# Tuning a nanobody against an acyl carrier protein

The target was the acyl carrier protein of Pseudoramibacter alactolyticus. All structures and outcomes here were computed, not measured: each effect came from comparing predicted interfaces. Residues are numbered sequentially along each chain, not by an antibody scheme.

Target sequence: MDVMERLGDLIGENYNLDHVELREDTRLIEDLHLDSLDMVEMVVEIEDAFDIVIPEEKMEAMENIGDVVGVIEALSGK

Starting nanobody: QVQLVESGGGLVQAGGSLRLSCAASGRTSSLKSMGWFRQAPGKEREIVGAIRFRIDTIYYADSVRGRVTISRDYAQNTVYLQMNSLKPEDTAVYYCAANTKLGGRSGYYSDNPDYWGQGTQVTVSS

A model of the two together, with the target as the first chain:
Amino acid sequence: MDVMERLGDLIGENYNLDHVELREDTRLIEDLHLDSLDMVEMVVEIEDAFDIVIPEEKMEAMENIGDVVGVIEALSGK
Amino acid sequence: QVQLVESGGGLVQAGGSLRLSCAASGRTSSLKSMGWFRQAPGKEREIVGAIRFRIDTIYYADSVRGRVTISRDYAQNTVYLQMNSLKPEDTAVYYCAANTKLGGRSGYYSDNPDYWGQGTQVTVSS
């Protein structure tokens, strides 16, 4: 299962997405309406699901779903 | 799928304390947060506080500033609301609520949690 598909399943299990489509350009704050606690919890769920550790600077630089996919692929794809 | 049962309500004198319990049963592994709400006669239901399980972060409403503590017993699937320095204004039905989803409103600001308890009456006499 590719990273985008797995990430979509994970987000759908944890967040209500009735009013938004997940695409690589979907923005975390502006489109998904995640507040700072939501962002921290999303990162924790991703780290557990993909068995990775996301550095704080990468977390702070993530603005959209494509950014998240890229971080996951970089940290798990080696 | 989840049942919530509150207990610990009752009549207490102003300045007193009460500890409310909310026992969760059923498919509790799906829960992401639990919280406490209250509704006084003639008023809208309002949040008292809530806990996010994954990151152990607790929210408290300003109206209860420093007078309540939320805690969780993971082994018993129970969340507690310890209320101290009670005032007549705290008289209300207190409801336990739980959510299976997050999203900026995961129980802290939403009036539409996935599960509600039946409520327990707290009456604070002057």

In the starting model, the binder's CDR2 lay against an acidic target helix. Arg52 formed salt bridges with the target's Asp38 and Glu41, and Arg54 with Glu45 and Asp48, while Ile55 and Thr57 rested against the same helix. The binder's Lys32 in CDR1, with Lys101 and Leu102 in CDR3, engaged the target stretch from Gly12 to Tyr15.

A script chose the replacements, and each variant was built on and compared with the working design, the best one so far.

## 1. L102Y + G104F

Here is what L102Y + G104F did: it lowered predicted affinity. Leu102 had shared a backbone hydrogen bond with the target's Asn14 and leaned on Tyr15 and Glu41, while Gly104 only grazed the target's His33 and Asp38. With two aromatic rings added to CDR3, no reliable binding pose emerged, and neither replacement could be blamed individually.

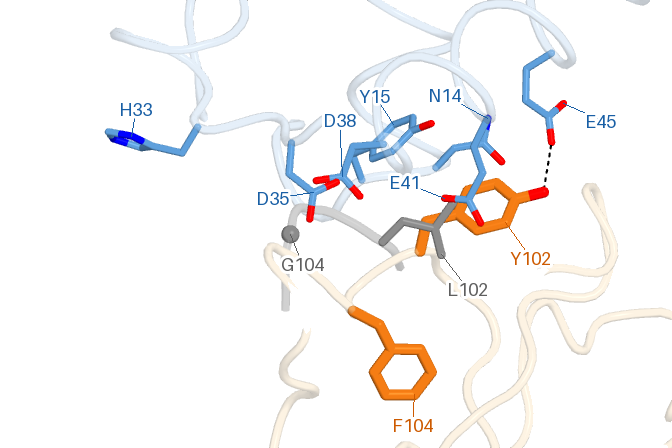
L102Y + G104F near the target's Asn14, Tyr15 and Asp38, with old side chains gray, new ones orange and target residues blue. Only one of the repeated predictions is pictured each time, with dashes for its possible hydrogen bonds; the text counts only contacts that most of the models share.

## 2. I55R + K101N

The computed summary for I55R + K101N was a setback. Ile55 had rested against the target's Glu41, and Lys101 had hydrogen-bonded to the backbone of the target's Gly12. Arginine might seem suited to an acidic helix, but with the shorter, neutral asparagine at 101, the variant had no dependable placement.

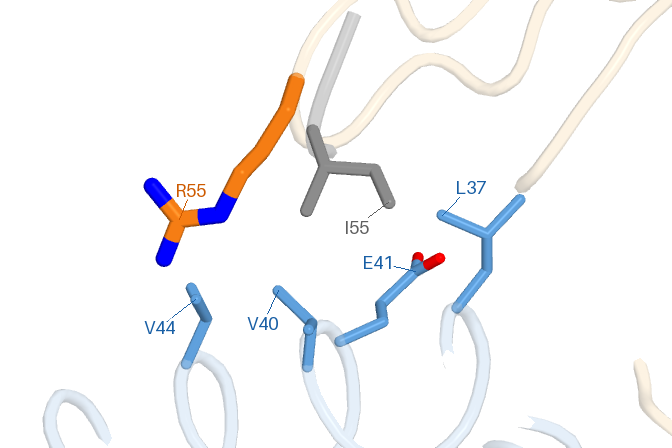
I55R overlaid on the earlier pose, beside the target's Val40, Glu41 and Val44.

## 3. K32Q + L102K

With K32Q + L102K swapped in, the nanobody ended up a weaker predicted binder. Both original residues had hydrogen-bonded to the target's Asn14. Backbone bonds can survive a replacement, but a charged lysine may have been a poor partner for the target's Tyr15 ring. The pose was too uncertain to tell.

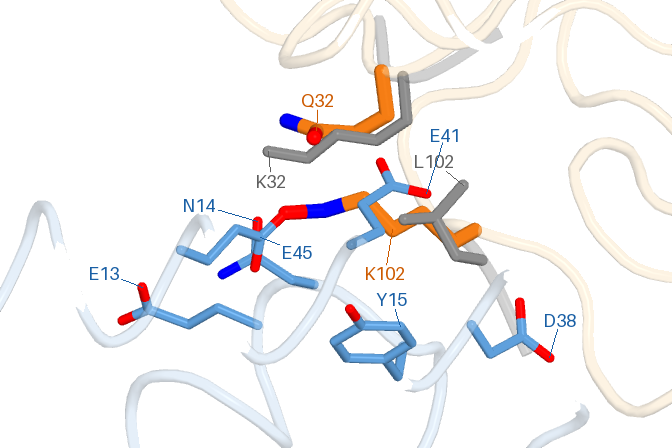
K32Q + L102K near the target's Asn14, Tyr15 and Glu41.

## 4. G104F

Introduced alone, G104F was a setback for predicted binding. Gly104 had made only glancing contact with the target, and phenylalanine left the complex unresolved. Glycine permits backbone shapes that other residues disfavor, so the loop as it then stood may have been unable to position the ring.

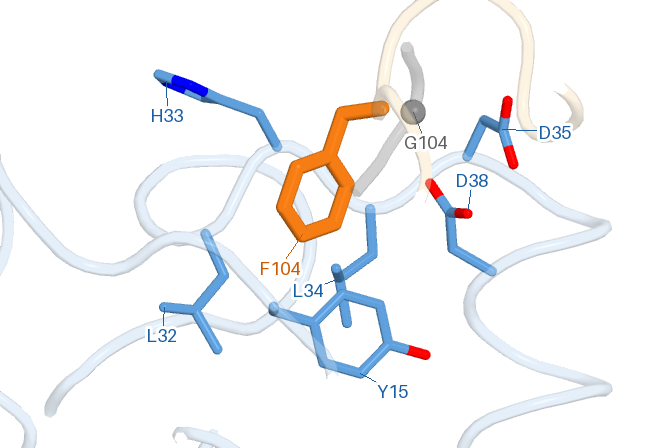
G104F overlaid on the earlier pose, near the target's Leu32, His33 and Leu34.

## 5. R52I + T57W

Checked in silico, R52I + T57W looked like a downgrade. Both original residues had touched the target's Leu37. Larger hydrophobic surfaces might suit that leucine, but isoleucine could not reproduce Arg52's salt bridges, a plausible reason why no convincing pose remained.

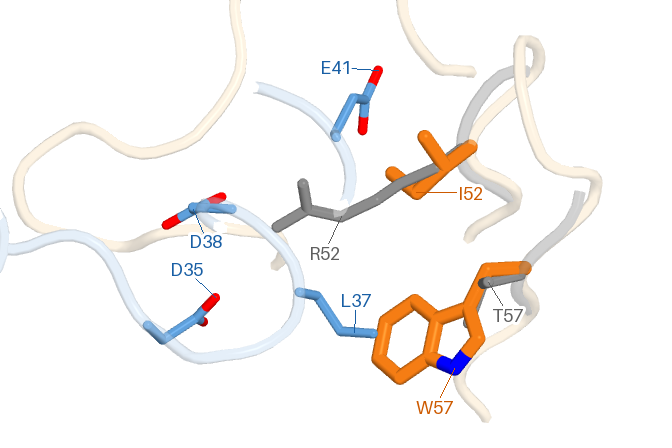
R52I + T57W overlaid on the earlier pose, near the target's Leu37, Asp38 and Glu41.

## 6. R54H + G104L

The effect of R54H + G104L was to lower predicted affinity. Arg54 had stretched along the target helix to pair with Glu45 and Asp48, a role ill suited to the shorter, mostly neutral histidine. Leucine also added bulk at Gly104. Either could explain the uncertain placement.

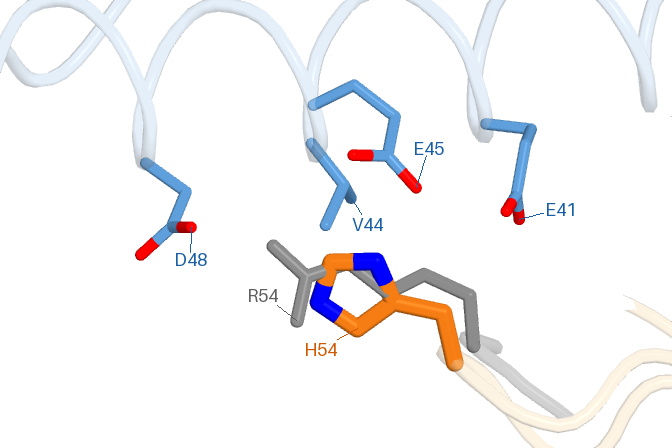
R54H beside the target's Glu41, Val44, Glu45 and Asp48.

## 7. I58S

In summary, I58S was a predicted improvement. Neither isoleucine nor the small, polar serine at this CDR2 position made lasting contact with the target, so the contacts did not explain the gain. I58S entered the working design.

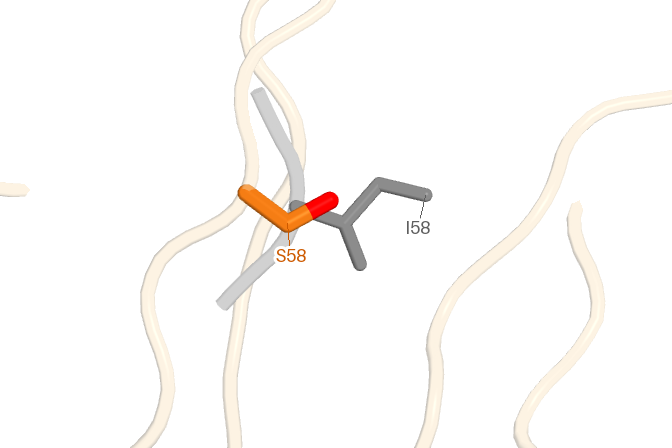
I58S, with no target residue close enough to be drawn.

## 8. K101I + G104F

Swapping in K101I + G104F gave a weaker binder in the model. Isoleucine lacked the amine with which Lys101 could reach the target's Gly12 backbone, and phenylalanine again replaced a glycine that merely brushed the target's His33. No trustworthy pose resulted.

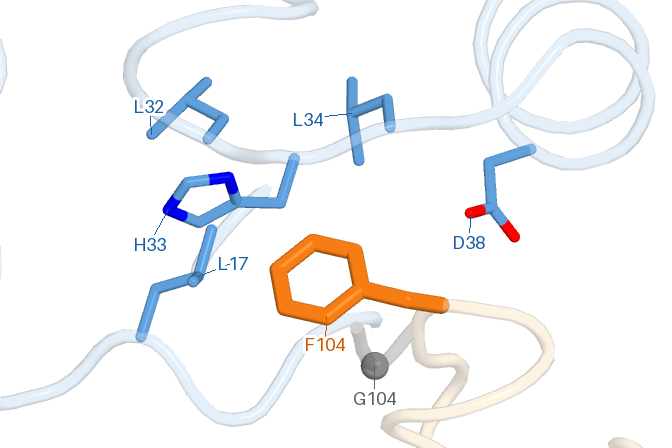
G104F near the target's Leu17, Leu32, His33 and Leu34.

## 9. G103N + G104F

Introduced together, G103N + G104F improved predicted binding. Both glycines had only skimmed the target. Now Asn103 hydrogen-bonded to the target's Asn16, and Phe104 nestled against its Tyr15, Leu32, Leu34 and Asp38, a largely hydrophobic patch suited to an aromatic ring. The backbone of the binder's Arg105 also bonded to Asp38, although Arg52 and Ile55 lost some close packing against the target helix.

Since G104F had fared worse without it, Asn103 may have helped orient the ring, though G103N was never tested alone. Both joined the working design.

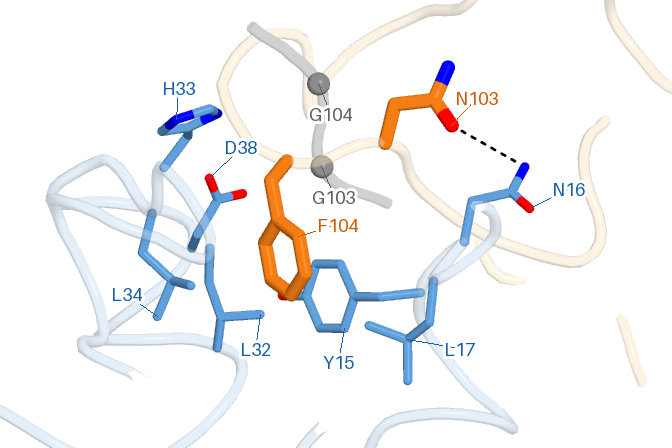
G103N + G104F among the target's Tyr15, Asn16, Leu32 and Leu34.

## 10. K101I + L102Y

On computational checking, K101I + L102Y looked like a large downgrade. Lys101 had lain along the target's Glu13 to Tyr15 while bonding to Gly12, and Leu102 had made backbone bonds with the target's Asn14 and Asn16. Changing these neighbors together left the binding mode unclear.

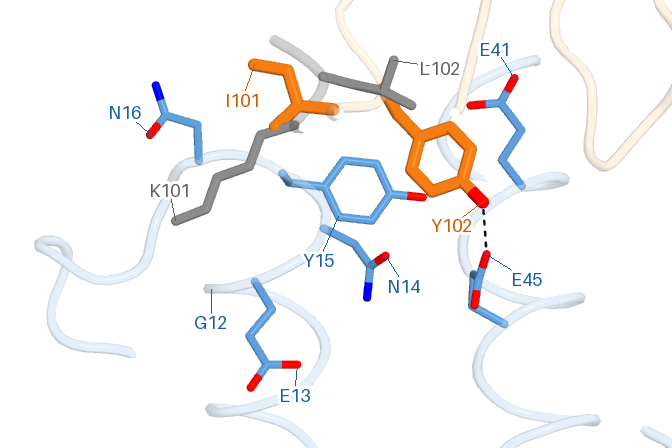
K101I + L102Y near the target's Gly12 to Asn16 and Glu41.

## 11. R52K + K101H

Here R52K + K101H sharply lowered predicted affinity, leaving no settled pose. Arg52 had bonded to the target's Tyr15 as well as Asp38 and Glu41. Lysine kept the charge but lacked arginine's broad hydrogen-bonding head, while histidine at 101 may have fallen short of the target's Gly12.

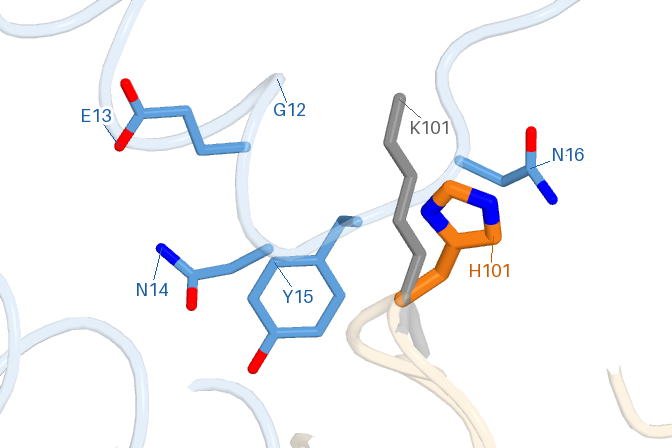
K101H overlaid on the earlier pose, beside the target's Gly12 to Asn16.

## 12. K32Y + F104Y

The modelled verdict on K32Y + F104Y was a major setback. A bulky ring replaced the lysine that had bonded to the target's Asn14, and position 104 gained a hydroxyl near the target's leucines. Burying an unpaired hydroxyl is costly, though no firm pose was available to confirm that explanation.

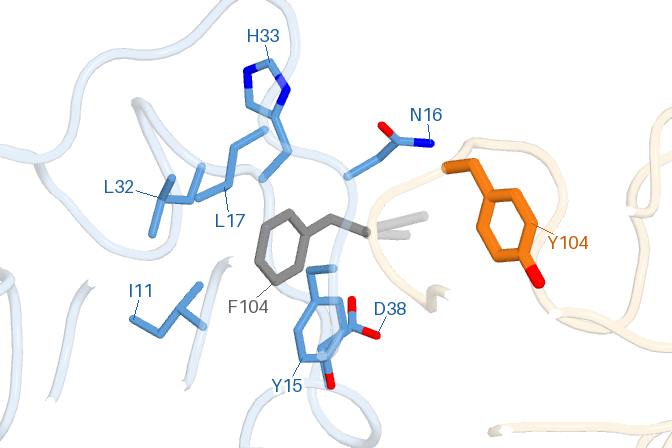
F104Y overlaid on the earlier pose, near the target's Tyr15, Leu17 and Leu32.

## 13. N99V + L102Y

With N99V + L102Y swapped in, the nanobody became a much stronger predicted binder. Tyr102 kept the backbone bonds to the target's Asn14 and Asn16 and the contact with Tyr15. It also lay against the target's Glu41 and hydrogen-bonded to it, a natural role for a ring with a polar tip. The binder's Arg52 and Ile55 regained their packing, while Phe104 and Arg105 let go of the target's Asp38, and Tyr108 of its Leu37.

Position 99 had no steady target contact before or after. Valine may have supported the loop's shape, but the pair's contributions could not be separated, and L102Y had fared worse in other combinations. Both were carried forward.

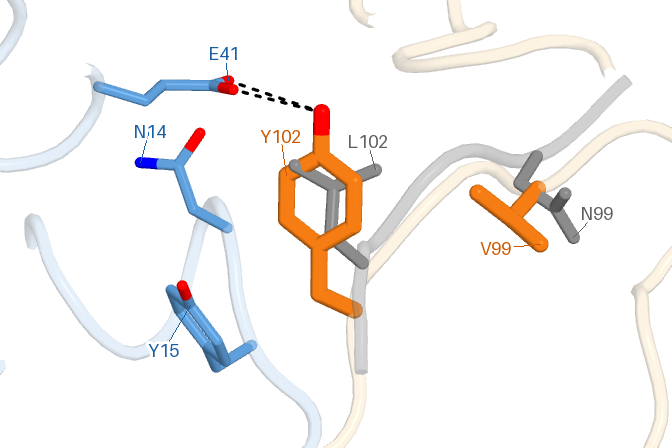
N99V + L102Y, with the target's Asn14, Tyr15 and Glu41.

## 14. K101I

Introduced by itself, K101I set back predicted binding. Isoleucine still touched the target's Asn14, Tyr15 and Asn16, but lost the Glu13 contact and the Gly12 hydrogen bond. This suggested that lysine's reach and charged tip both mattered, consistent with the earlier variants at this position.

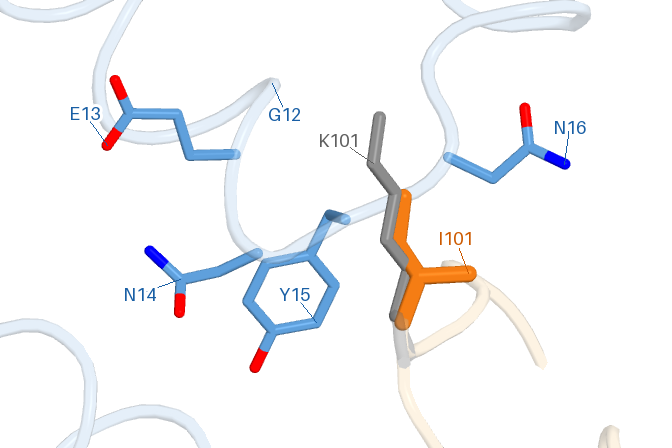
K101I alongside the target's Gly12 to Asn16.

## 15. F104Y + S106G

Tested in silico, F104Y + S106G looked like a steep downgrade, without a credible pose. Phe104 had by now settled among the target's Tyr15, Leu17, Val20, Leu32 and Leu34, probably an unwelcoming place for a hydroxyl. Ser106 had only brushed the target's His33, but glycine could have loosened the loop.

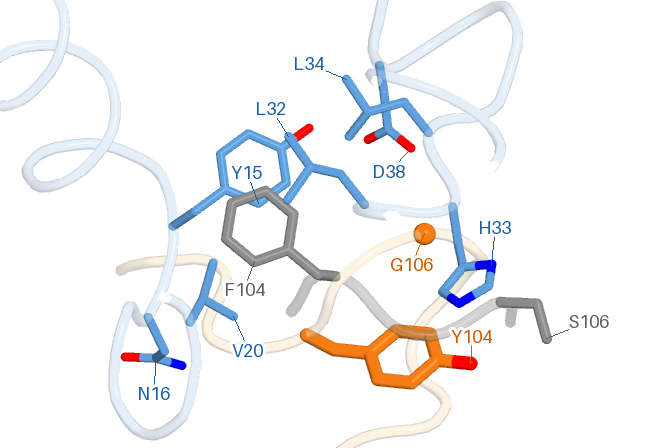
F104Y + S106G overlaid on the earlier pose, near the target's Val20, Leu32, His33 and Leu34.

## 16. I55T + K101R

What I55T + K101R did was greatly reduce predicted affinity. Ile55 had covered the target's Val40, Glu41 and Val44, and threonine offered less hydrophobic surface. Arginine preserved the charge at 101, but its wider tip may have fitted poorly at the target's Gly12. The variant could not be placed reliably.

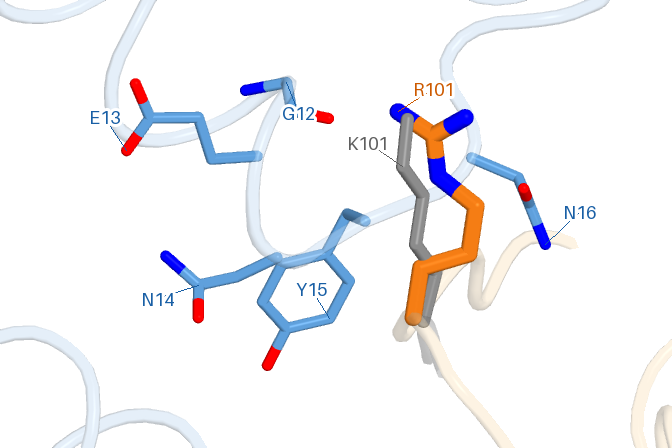
K101R overlaid on the earlier pose, beside the target's Gly12 to Asn16.

## 17. T57R + F104Y

The computed summary for T57R + F104Y was a severe setback, with the pose again in doubt. A long, charged arginine replaced the small threonine beside the target's Leu37, and tyrosine again brought a hydroxyl toward the hydrophobic patch. Every variant containing F104Y fared much worse, although none isolated it.

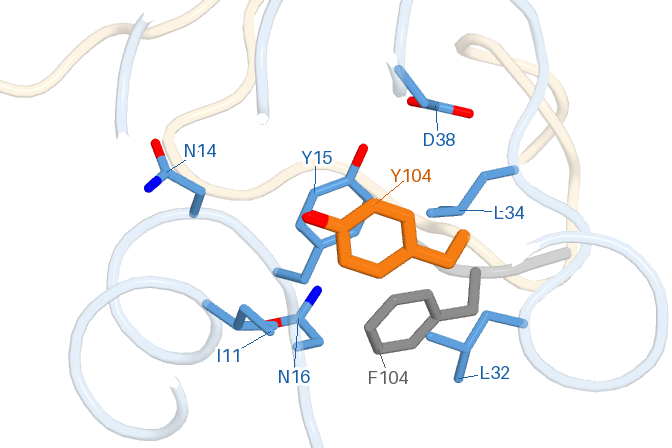
F104Y overlaid on the earlier pose, near the target's Tyr15, Leu32 and Leu34.

## The resulting design

Variant 13 was the best overall, carrying I58S, N99V, L102Y, G103N and G104F. Its interface was modelled with confidence, and its predicted binding was far better than the starting design's.

Final sequence: QVQLVESGGGLVQAGGSLRLSCAASGRTSSLKSMGWFRQAPGKEREIVGAIRFRIDTSYYADSVRGRVTISRDYAQNTVYLQMNSLKPEDTAVYYCAAVTKYNFRSGYYSDNPDYWGQGTQVTVSS

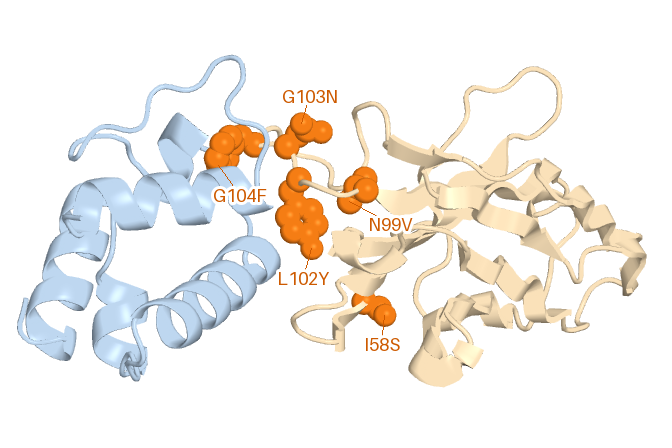
The final complex, with the target pale blue, the binder pale orange and side chains that differ from the start as orange spheres.

## What this target wants from a binder

Along the target's acidic helix, the predictions favored arginines at binder positions 52 and 54, paired with Asp38, Glu41, Glu45 and Asp48. Beside them, hydrophobic Ile55 covered the target's Val40 and Val44, and compact Thr57 met its Leu37.

Along the target's Gly12 to Asn16, they favored hydrogen bonding from the binder's Lys32, Lys101, Asn103 and Tyr102 backbone, with the tyrosine also reaching the target's Glu41. The patch around the target's Leu32 and Leu34 suited a nonpolar ring, the binder's Phe104. Context mattered: Phe104 helped only once Asn103 was present, and Tyr102 only alongside Val99. Ser58 helped without steady target contact.

The predictions argued most directly against trading Lys101 for isoleucine or adding Phe104 to the original loop. From paired replacements only, they also discouraged a hydroxyl on the ring at 104, the loss of either helix-binding arginine, and replacing Lys32, Ile55 or Thr57.